Reading a minibinder's interface with a rose LRAT-like protein

The starting design is an 84-residue minibinder whose two helices lie against a largely helical surface of a putative LRAT-like domain-containing protein from Rosa chinensis. All structures and outcomes here come from prediction rather than experiment.

Target sequence: MVYIINEIDRESLRPGDHIYAYRKLHSYSHHGIFIEGDRVIHYNITQEGNTSKRTKHCKNCGIDKNHLRGVVKSCVDCLLKRHTLRRFQYALGYGRYLTNWPGTCTTGRADPPEVTISRANDLFNNKVEFGDYNLFENNCEAFAVFCKTGKRVSDQASVAMSWMKAGVKMARDRLLRDVWVHHGEEQYNRLKQMIDSWLAQTSSLAQMIANLQGDHQVTGA

Starting binder: MTEKEKRQAKFDRELAEYVAEMIRIANDYDDRVLEVLAEQAAKGNTGEARAEADRKIFAIFADTMAQLDDLVERTLAMLDRYKQ

Modelled complex:
């Protein structure tokens, strides 16, 4: 259900929105900043890679869809590559942050849209450099977050915690898959609801433990 | 309670214990990482201190993943008793 929460229509796009789309089997996502009309600014690999001899220019925005590099302005479809349009959430409480997939939200506050767009344009126009692409620190998500907040996502604590969030998800999904195969859809749904409910109730991992330990008695009416 | 309801309650309790242990493992990871970062700050956040902290954090992550894998395997083995 994490995948559905952030899905939006094209009509819901607002200038300065941080948008993203998942790639292959939701194993990672690509992110960018919506500017206006049908245009997005996004950050792509900067290192030399295998060169494809074939080019494929987008008829709407002219970008070479097979050779995206660095900071690029393209149409929305070139960012989405036929995947679902989603909007990244800011100022999220820790409990919702921890129950969402990596790369879908942050607790940080966003700057006004006009500031976000100004940063994105400055980077696109080479007035400011973002740096070389790095999968863990200086990637497409970090670029979009920088545009929205003015802050770089290079905090060791933030990176380390994102690894743990991914690890918990992998452990959850492995058990859910086995329950589906060997115990059926009803037990799968029950387990999924239990895990998602517990993870949604807290703003931190420490708070999740406290909530589990403190739920011995119902004191409310 | 019927025998079916008792069996379901026991199954649910074992799954809840799995989730509680998963959360405990994750909290331990967070605590260990924060401790390493506090050590780094005490050493002045030099490039050498950062490199050492990064190695320690990756080792903590690898150890934590092993604990989660072990938890999953033990839980799956336990749940085999409830196959019908």
């Amino acid at each position: 259900m994490v995948y559905i929460i952030n899905e939006i229509d094209r009509e819901s796009l607002r200038p300065g929105d941080h948008i993203y789309a998942y790639r292959k089997l939701h194993s990672y996502s690509h992110h960018g900043i919506f500017i206006e009309g049908d245009r997005v600014i996004h950050y792509n690999i900067t290192q030399e890679g295998n060169t494809s001899k074939r080019t494929k220019h987008c008829k709407n925005c002219g970008i070479d869809k097979n050779h995206l590099r660095g900071v690029v302005k393209s149409c929305v479809d070139c960012l989405l590559k036929r995947h679902t349009l989603r909007r990244f959430q800011y100022a999220l409480g820790y409990g919702r942050y921890l129950t969402n997939w990596p790369g879908t939200c942050t607790t940080g506050r966003a700057d006004p849209p006009e500031v976000t767009i100004s940063r994105a344009n400055d980077l696109f126009n080479n007035k400011v450099e973002f740096g070389d692409y790095n999968l863990f620190e200086n990637n497409c998500e970090a670029f979009a977050v920088f545009c929205k907040t003015g802050k770089r996502v290079s905090d060791q604590a933030s990176v380390a915690m994102s690894w743990m969030k991914a690890g918990v998800k992998m452990a959850r999904d492995r058990l859910l898959r086995d329950v589906w195969v060997h115990h059926g859809e009803e037990q799968y749904n029950r387990l999924k609801q239990m895990i998602d409910s517990w993870l949604a109730q807290t703003s931190s991992l420490a708070q999740m433990i406290a909530n589990l330990q403190g739920d011995h008695q119902v004191t409310g009416a | 309670m019927t025998e079916k309801e008792k069996r379901q309650a026991k199954f649910d309790r074992e799954l809840a214990e799995y989730v509680a242990e998963m959360i405990r493992i994750a909290n331990d990871y967070d605590d260990r990482v924060l401790e390493v970062l506090a050590e780094q700050a005490a050493k002045g956040n030099t490039g050498e201190a950062r490199a050492e902290a990064d190695r320690k954090i990756f080792a903590i992550f690898a150890d934590t993943m092993a604990q989660l894998d072990d938890l999953v395997e033990r839980t799956l083995a336990m749940l085999d008793r409830y196959k019908q």

Below, residues numbered above 84 belong to the target, and the rest to the binder. The binder's first helix runs from Arg190 and Trp198, past Met164, to Gln156. Its second returns along Trp163, Arg174 and Leu175. Each trial mutates the template, meaning the best design so far, and is compared with it.

1. Problem: Ala26 rests against the target's Met164, and Asp30 grazes Met161. Does A26L/D30N bring about stronger predicted binding than the template's? Solution: No, predicted binding weakens greatly, and no reliable pose emerges. Leucine may be too bulky for the space beside Met164, though the lost charge at position 30 could also matter.

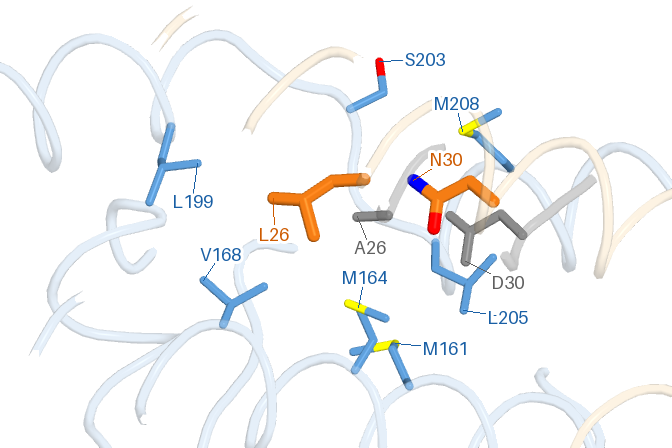
A26L/D30N near the target's Met161 and Met164, with old side chains in gray, new ones in orange and target residues in blue. These views use one predicted model apiece and draw its polar contacts as dashes; a bond that most other predictions lack is treated as absent in the text.

2. Problem: Val19 lies against Trp198, and Leu37 against Gln156 and Ala157. Is V19G/L37R expected to disrupt association with the target? Solution: Yes, severely, leaving the binder without a dependable placement. Glycine removes a hydrophobic side chain and tends to loosen helices, while arginine brings charge to a packing site. Either could be responsible.

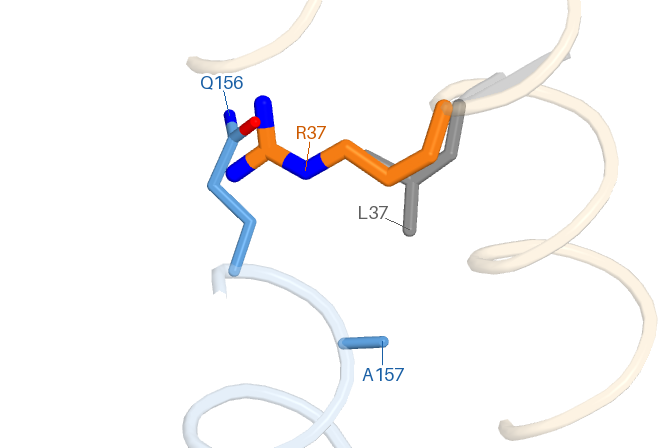
L37R laid onto the earlier pose, beside the target's Gln156 and Ala157.

3. Problem: Ile23 only brushes Leu199, and Leu68 skims Met164, Gly167, Val168 and Ala171. Should I23V/L68I be considered a predicted downgrade? Solution: No, it is essentially a lateral move, and the template stays. Val23 meets Trp198 and Ile68 remains loosely engaged, while Tyr18 loses its hydrogen bond to the target. Both mutations preserve hydrophobic character at lightly used positions, which probably explains the tolerance.

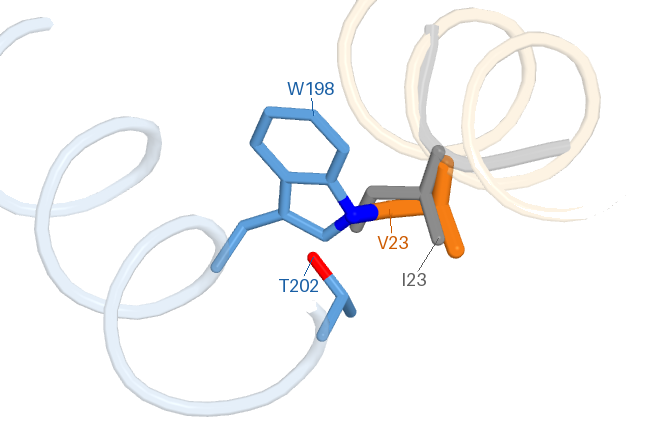
I23V near the target's Trp198 and Thr202, with the old binder laid onto the new pose.

4. Problem: Ala16 touches Trp198, and Glu73 forms a salt bridge with Arg174. Can you tell whether A16K/E73D improves or worsens predicted binding? Solution: It improves it, and the variant becomes the template. Lys16 lies against Met194, and Asp73 keeps the salt bridge. Lysine's hydrocarbon stem can cover nonpolar surface, and the shorter acid may hold Arg174 with less flexibility, but their contributions cannot be separated.

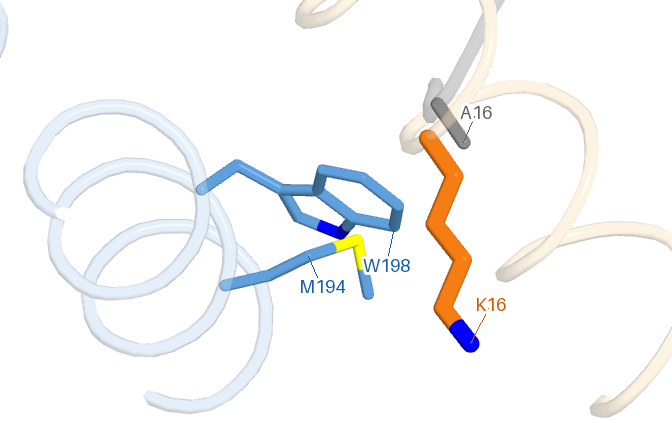
A16K with the target's Met194 and Trp198.

5. Problem: Asp12 pairs with Arg190 and touches Met194, while Leu37 sits on Gln156 and Ala157. What impact does D12Q/L37F have on predicted binding strength? Solution: It falls sharply, and the pose becomes uncertain. Glutamine cannot form the salt bridge, and a rigid aromatic ring may fit poorly where leucine sits. This pair alone cannot show which matters more.

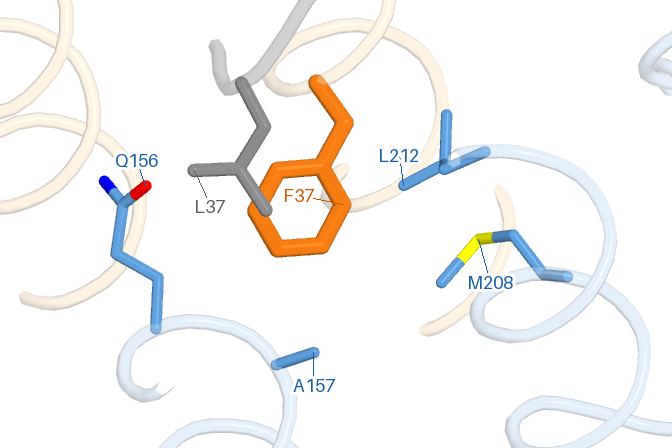
L37F with the target's Gln156, Ala157, Met208 and Leu212.

6. Problem: Leu37 covers Gln156 and Ala157, and Asp73 bridges to Arg174. Does L37V/D73H give stronger predicted binding than the template? Solution: No, it is far weaker. The binder shifts, Val37 trades Gln156 for Val153, and Gln40 loses its hydrogen bond to Gln156. His73 hardly reaches Arg174. Weakening two separate anchors together plausibly explains the drop.

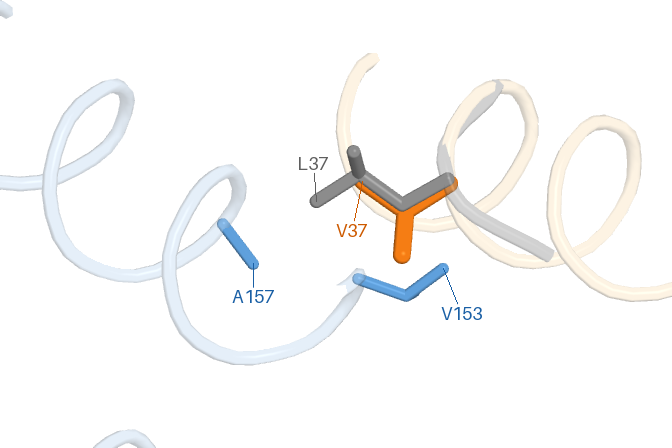
L37V beside the target's Val153 and Ala157, with the old binder laid onto the new pose.

7. Problem: Leu34 has only glancing contact with Ile209 and Gln213, while Asp54 hydrogen-bonds to Gln156. Does L34N/D54E disrupt the modelled association? Solution: Yes, badly. Asn34 makes no lasting contact, and Glu54 touches Gln156 without the hydrogen bond. The charge is unchanged, so the acid's length may matter, although asparagine is also a poorer helix former than leucine.

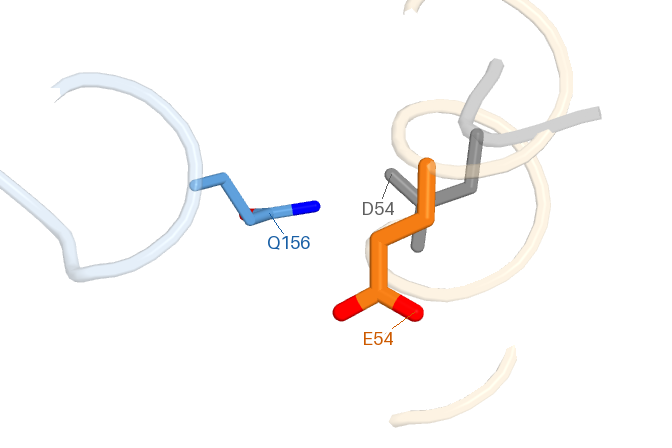
D54E with the target's Gln156.

8. Problem: Tyr18 hydrogen-bonds to the backbone of Ala171 and leans on Leu175, and Met22 touches Val168. Is Y18H/M22F a predicted downgrade? Solution: Yes, a downgrade. His18 drops out of steady contact, while Phe22 reaches Val168 and Ala171. The pose moves, pulling Gln8 and Phe11 off Gln187. Histidine may be too short to replace tyrosine, or the new phenyl ring may push the binder aside.

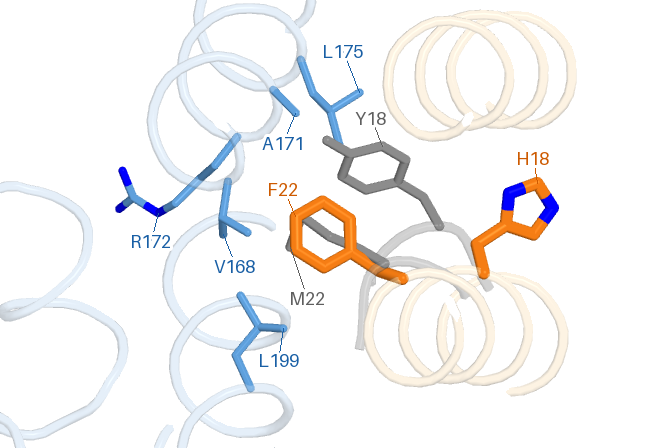
Y18H/M22F near the target's Val168, Ala171 and Leu175.

9. Problem: Arg50 has a backbone-mediated hydrogen bond with Gln156, and Asp73 pairs with Arg174. Does R50Q/D73L improve or worsen predicted binding? Solution: It worsens it. In a shifted pose, Gln50 touches Gln156 without that bond, and Leu73 scarcely meets Arg174. As with histidine, removing the acid at position 73 accompanies a loss, which suggests that the charge is useful.

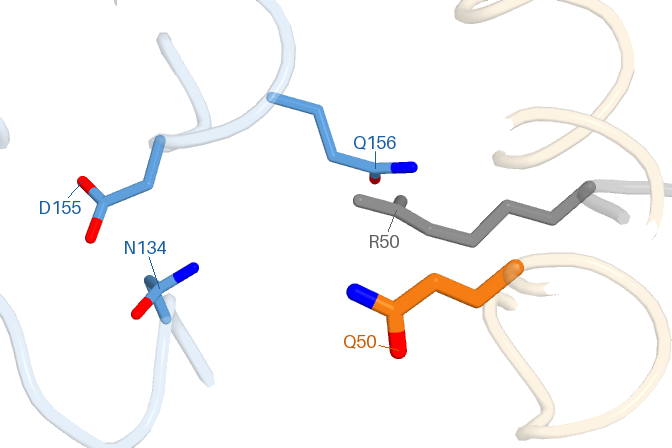
R50Q near the target's Asn134, Asp155 and Gln156.

10. Problem: Leu37 contacts Gln156 and Ala157, and Asp54 hydrogen-bonds to Gln156. How does L37M/D54L affect predicted binding strength? Solution: It decreases. The binder moves, Met37 keeps only Ala157, and Leu54 touches Gln156 but has no polar group to offer. Gln40 loses its bond to Gln156 too. That glutamine seems to need polar partners as well as nonpolar cover.

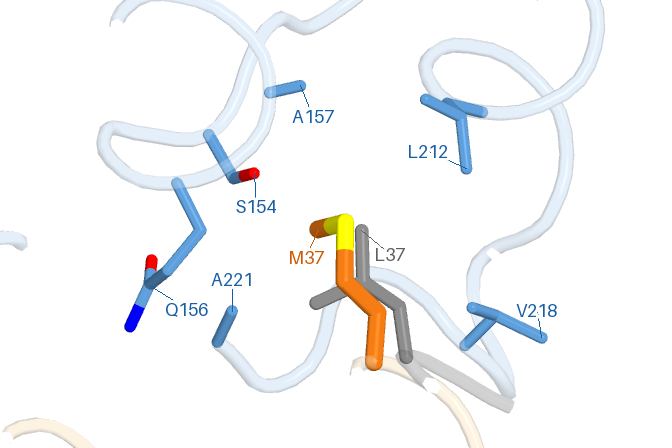
L37M near the target's Gln156, Ala157 and Leu212.

11. Problem: Ala20 has no consistent target contact, and Leu79 just grazes Leu175, Val179 and His183. Does A20I/L79Y bring about stronger predicted binding? Solution: Yes, and this variant is the new template. Ile20 reaches Met208 and Leu212. Tyr79 lies against Val179, His183 and Gln187, hydrogen-bonding to the last. As the pose adjusts, Ile23 gains Leu205 and Met208, while Gln8 and Phe11 release Gln187. The larger side chains appear to fill underused space.

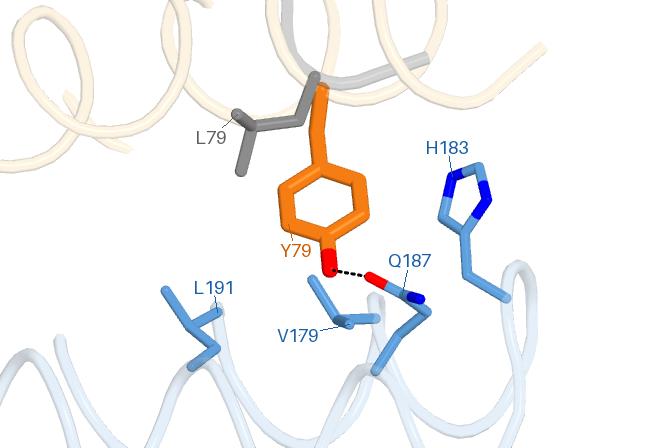
L79Y with the target's Val179, His183 and Gln187, the old binder laid onto the new pose.

12. Problem: Ile23 now touches Tyr94, Leu199, Leu205 and Met208, and Phe61 rests on Trp163 and Met164. Is I23V/F61H predicted to disrupt association? Solution: No, association is about the same, so the template is kept. Val23 retains Tyr94 and Leu205, and His61 retains Trp163. A smaller branched side chain and a different flat ring apparently preserve enough of the packing.

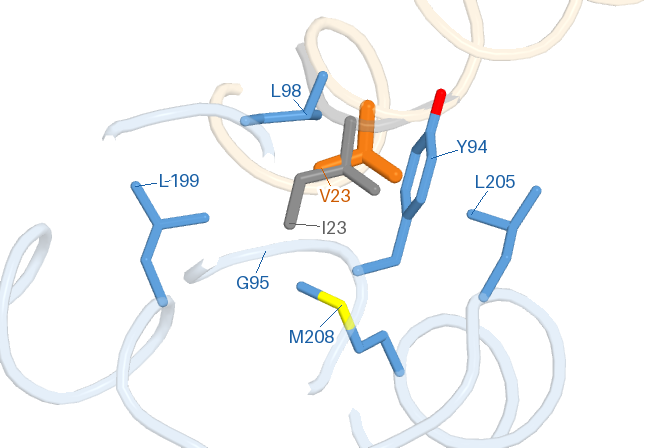
I23V near the target's Tyr94, Leu199, Leu205 and Met208.

13. Problem: Arg50 lies against Gln156, and Phe58 is only lightly in touch with Trp163. Should R50Y/F58N count as a predicted downgrade? Solution: Yes. Tyr50 keeps the Gln156 contact and adds a backbone-mediated hydrogen bond, and Asn58 touches Trp163, so the local contacts do not explain the loss. Elsewhere, Leu37 slips off Gln156 and Ile20 off Leu212, perhaps because the binder's own packing changes.

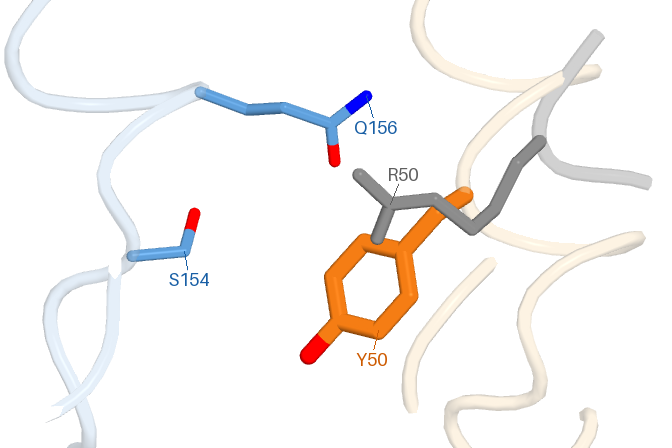
R50Y with the target's Ser154 and Gln156.

14. Problem: Tyr29 covers Ala160 and Met164 and hydrogen-bonds to the Ala160 backbone. Val72 nestles against Ala171, Arg174 and Leu175. Does Y29A/V72I improve or worsen predicted binding? Solution: It worsens it greatly, and no trustworthy pose remains. Removing a large ring from the interface is a likely cause, though isoleucine could also crowd a site that fits valine.

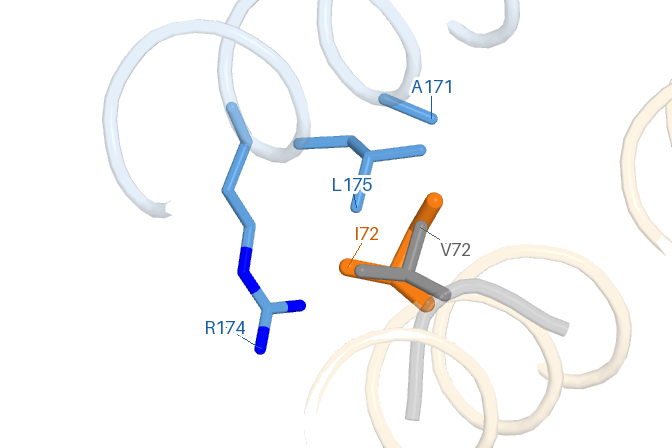
V72I with the target's Ala171, Arg174 and Leu175.

15. Problem: Thr64 touches Met164, and Thr75 touches Leu175. What does T64S/T75I do to predicted binding strength? Solution: It increases, and both mutations enter the template. Ser64 mostly withdraws from Met164, Ile75 stays on Leu175, and Leu68 settles against Val168. Replacing threonine's hydroxyl with hydrocarbon should suit a leucine neighbor, but the serine may contribute too.

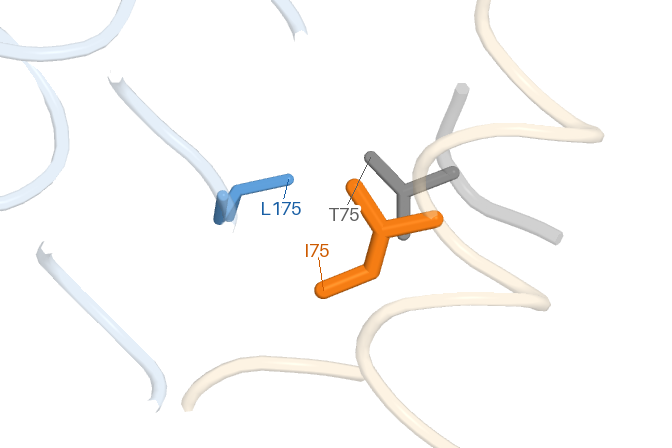
T75I with the target's Leu175.

16. Problem: Val19 sits on Trp198, and Tyr79 on Val179, His183 and Gln187. Does V19S/Y79L yield stronger predicted binding than the template? Solution: No, it weakens. Ser19 still touches Trp198 but offers less nonpolar surface. Leu79 contacts His183 and Leu191, giving up Val179 and Gln187, and Ile20 and Ile23 leave Met208. Losing tyrosine's reach may hurt, as may placing a hydroxyl against tryptophan.

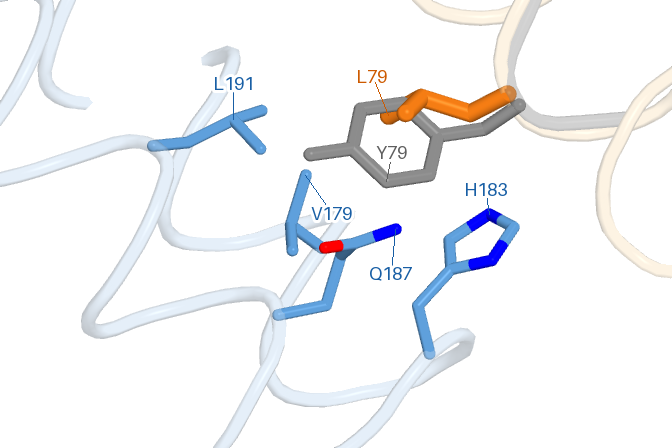
Y79L near the target's Val179, His183, Gln187 and Leu191, with the old binder laid onto the new pose.

17. Problem: Asp12 forms its salt bridge with Arg190, and Tyr29 hydrogen-bonds to the Ala160 backbone. Is D12N/Y29F expected to disrupt association? Solution: No, it is essentially unaffected, and the template stands. Both polar links disappear, but Phe29 still covers Ala160 and Met164. The ring therefore seems more important than its hydroxyl. The salt bridge also looks dispensable here, pointing suspicion toward L37F in trial 5.

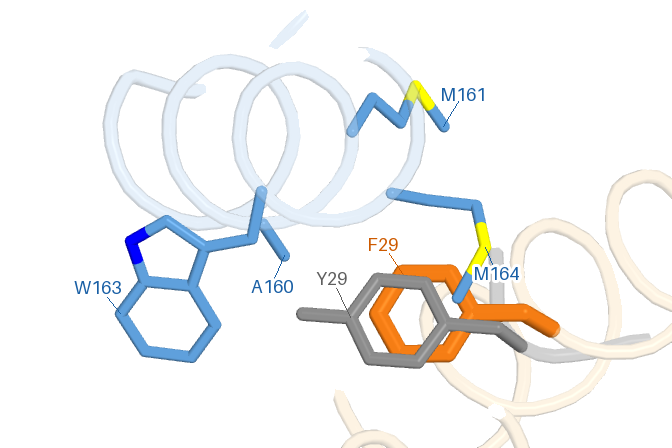
Y29F with the target's Ala160, Met161, Trp163 and Met164.

18. Problem: Lys16 now contacts Trp198 and Leu212, and Ile20 contacts Met208 and Leu212. Is K16A/I20A a predicted downgrade? Solution: No, it is a lateral move and is not adopted. Both alanines make only faint contact. Since undoing these mutations costs so little, their original partners, E73D and L79Y, may account for more of the earlier gains, although neither is tested alone.

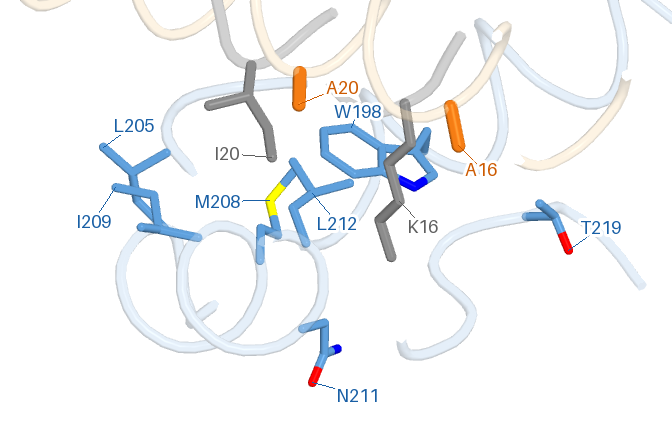
K16A/I20A near the target's Trp198, Met208 and Leu212.

The best design overall comes from trial 15 and carries A16K/A20I/T64S/E73D/T75I/L79Y. It is predicted to bind far better than the starting design, with a confidently modelled interface.

Final binder: MTEKEKRQAKFDRELKEYVIEMIRIANDYDDRVLEVLAEQAAKGNTGEARAEADRKIFAIFADSMAQLDDLVDRILAMYDRYKQ

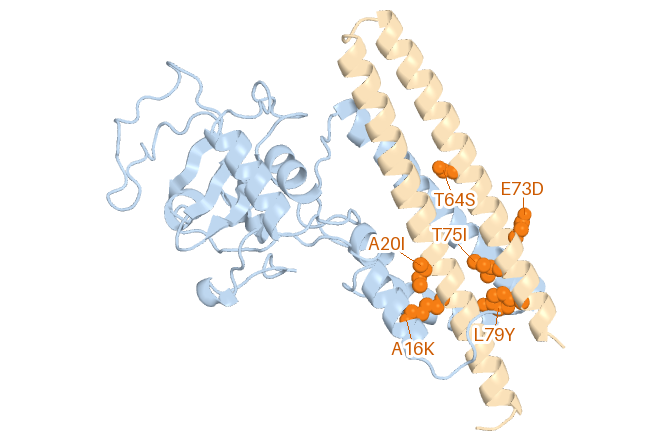
The final complex, with the target in pale blue, the binder in pale orange and side chains that differ from the start as orange spheres.

What does this target want from a binder? Because the mutations come in pairs, each preference is an inference. The predictions favor hydrophobic cover along the target's helices: valine at binder position 19 against Trp198, an aromatic ring at 29 over Ala160 and Met164, isoleucine at 75 against Leu175, and tyrosine at 79 reaching Val179, His183 and Gln187. They also favor an acid at 73 facing Arg174, and keeping Leu37, Gln40, Arg50 and Asp54 together around Gln156.

Positions 12, 16, 20, 23, 61 and 68 appear more forgiving of the substitutions tried. The predictions argue against replacing Leu37, lengthening Asp54 or making it nonpolar, removing the charge at 73, and cutting back the side chains at 19 or 29. Extra bulk at 22, 26 or 72 also calls for caution.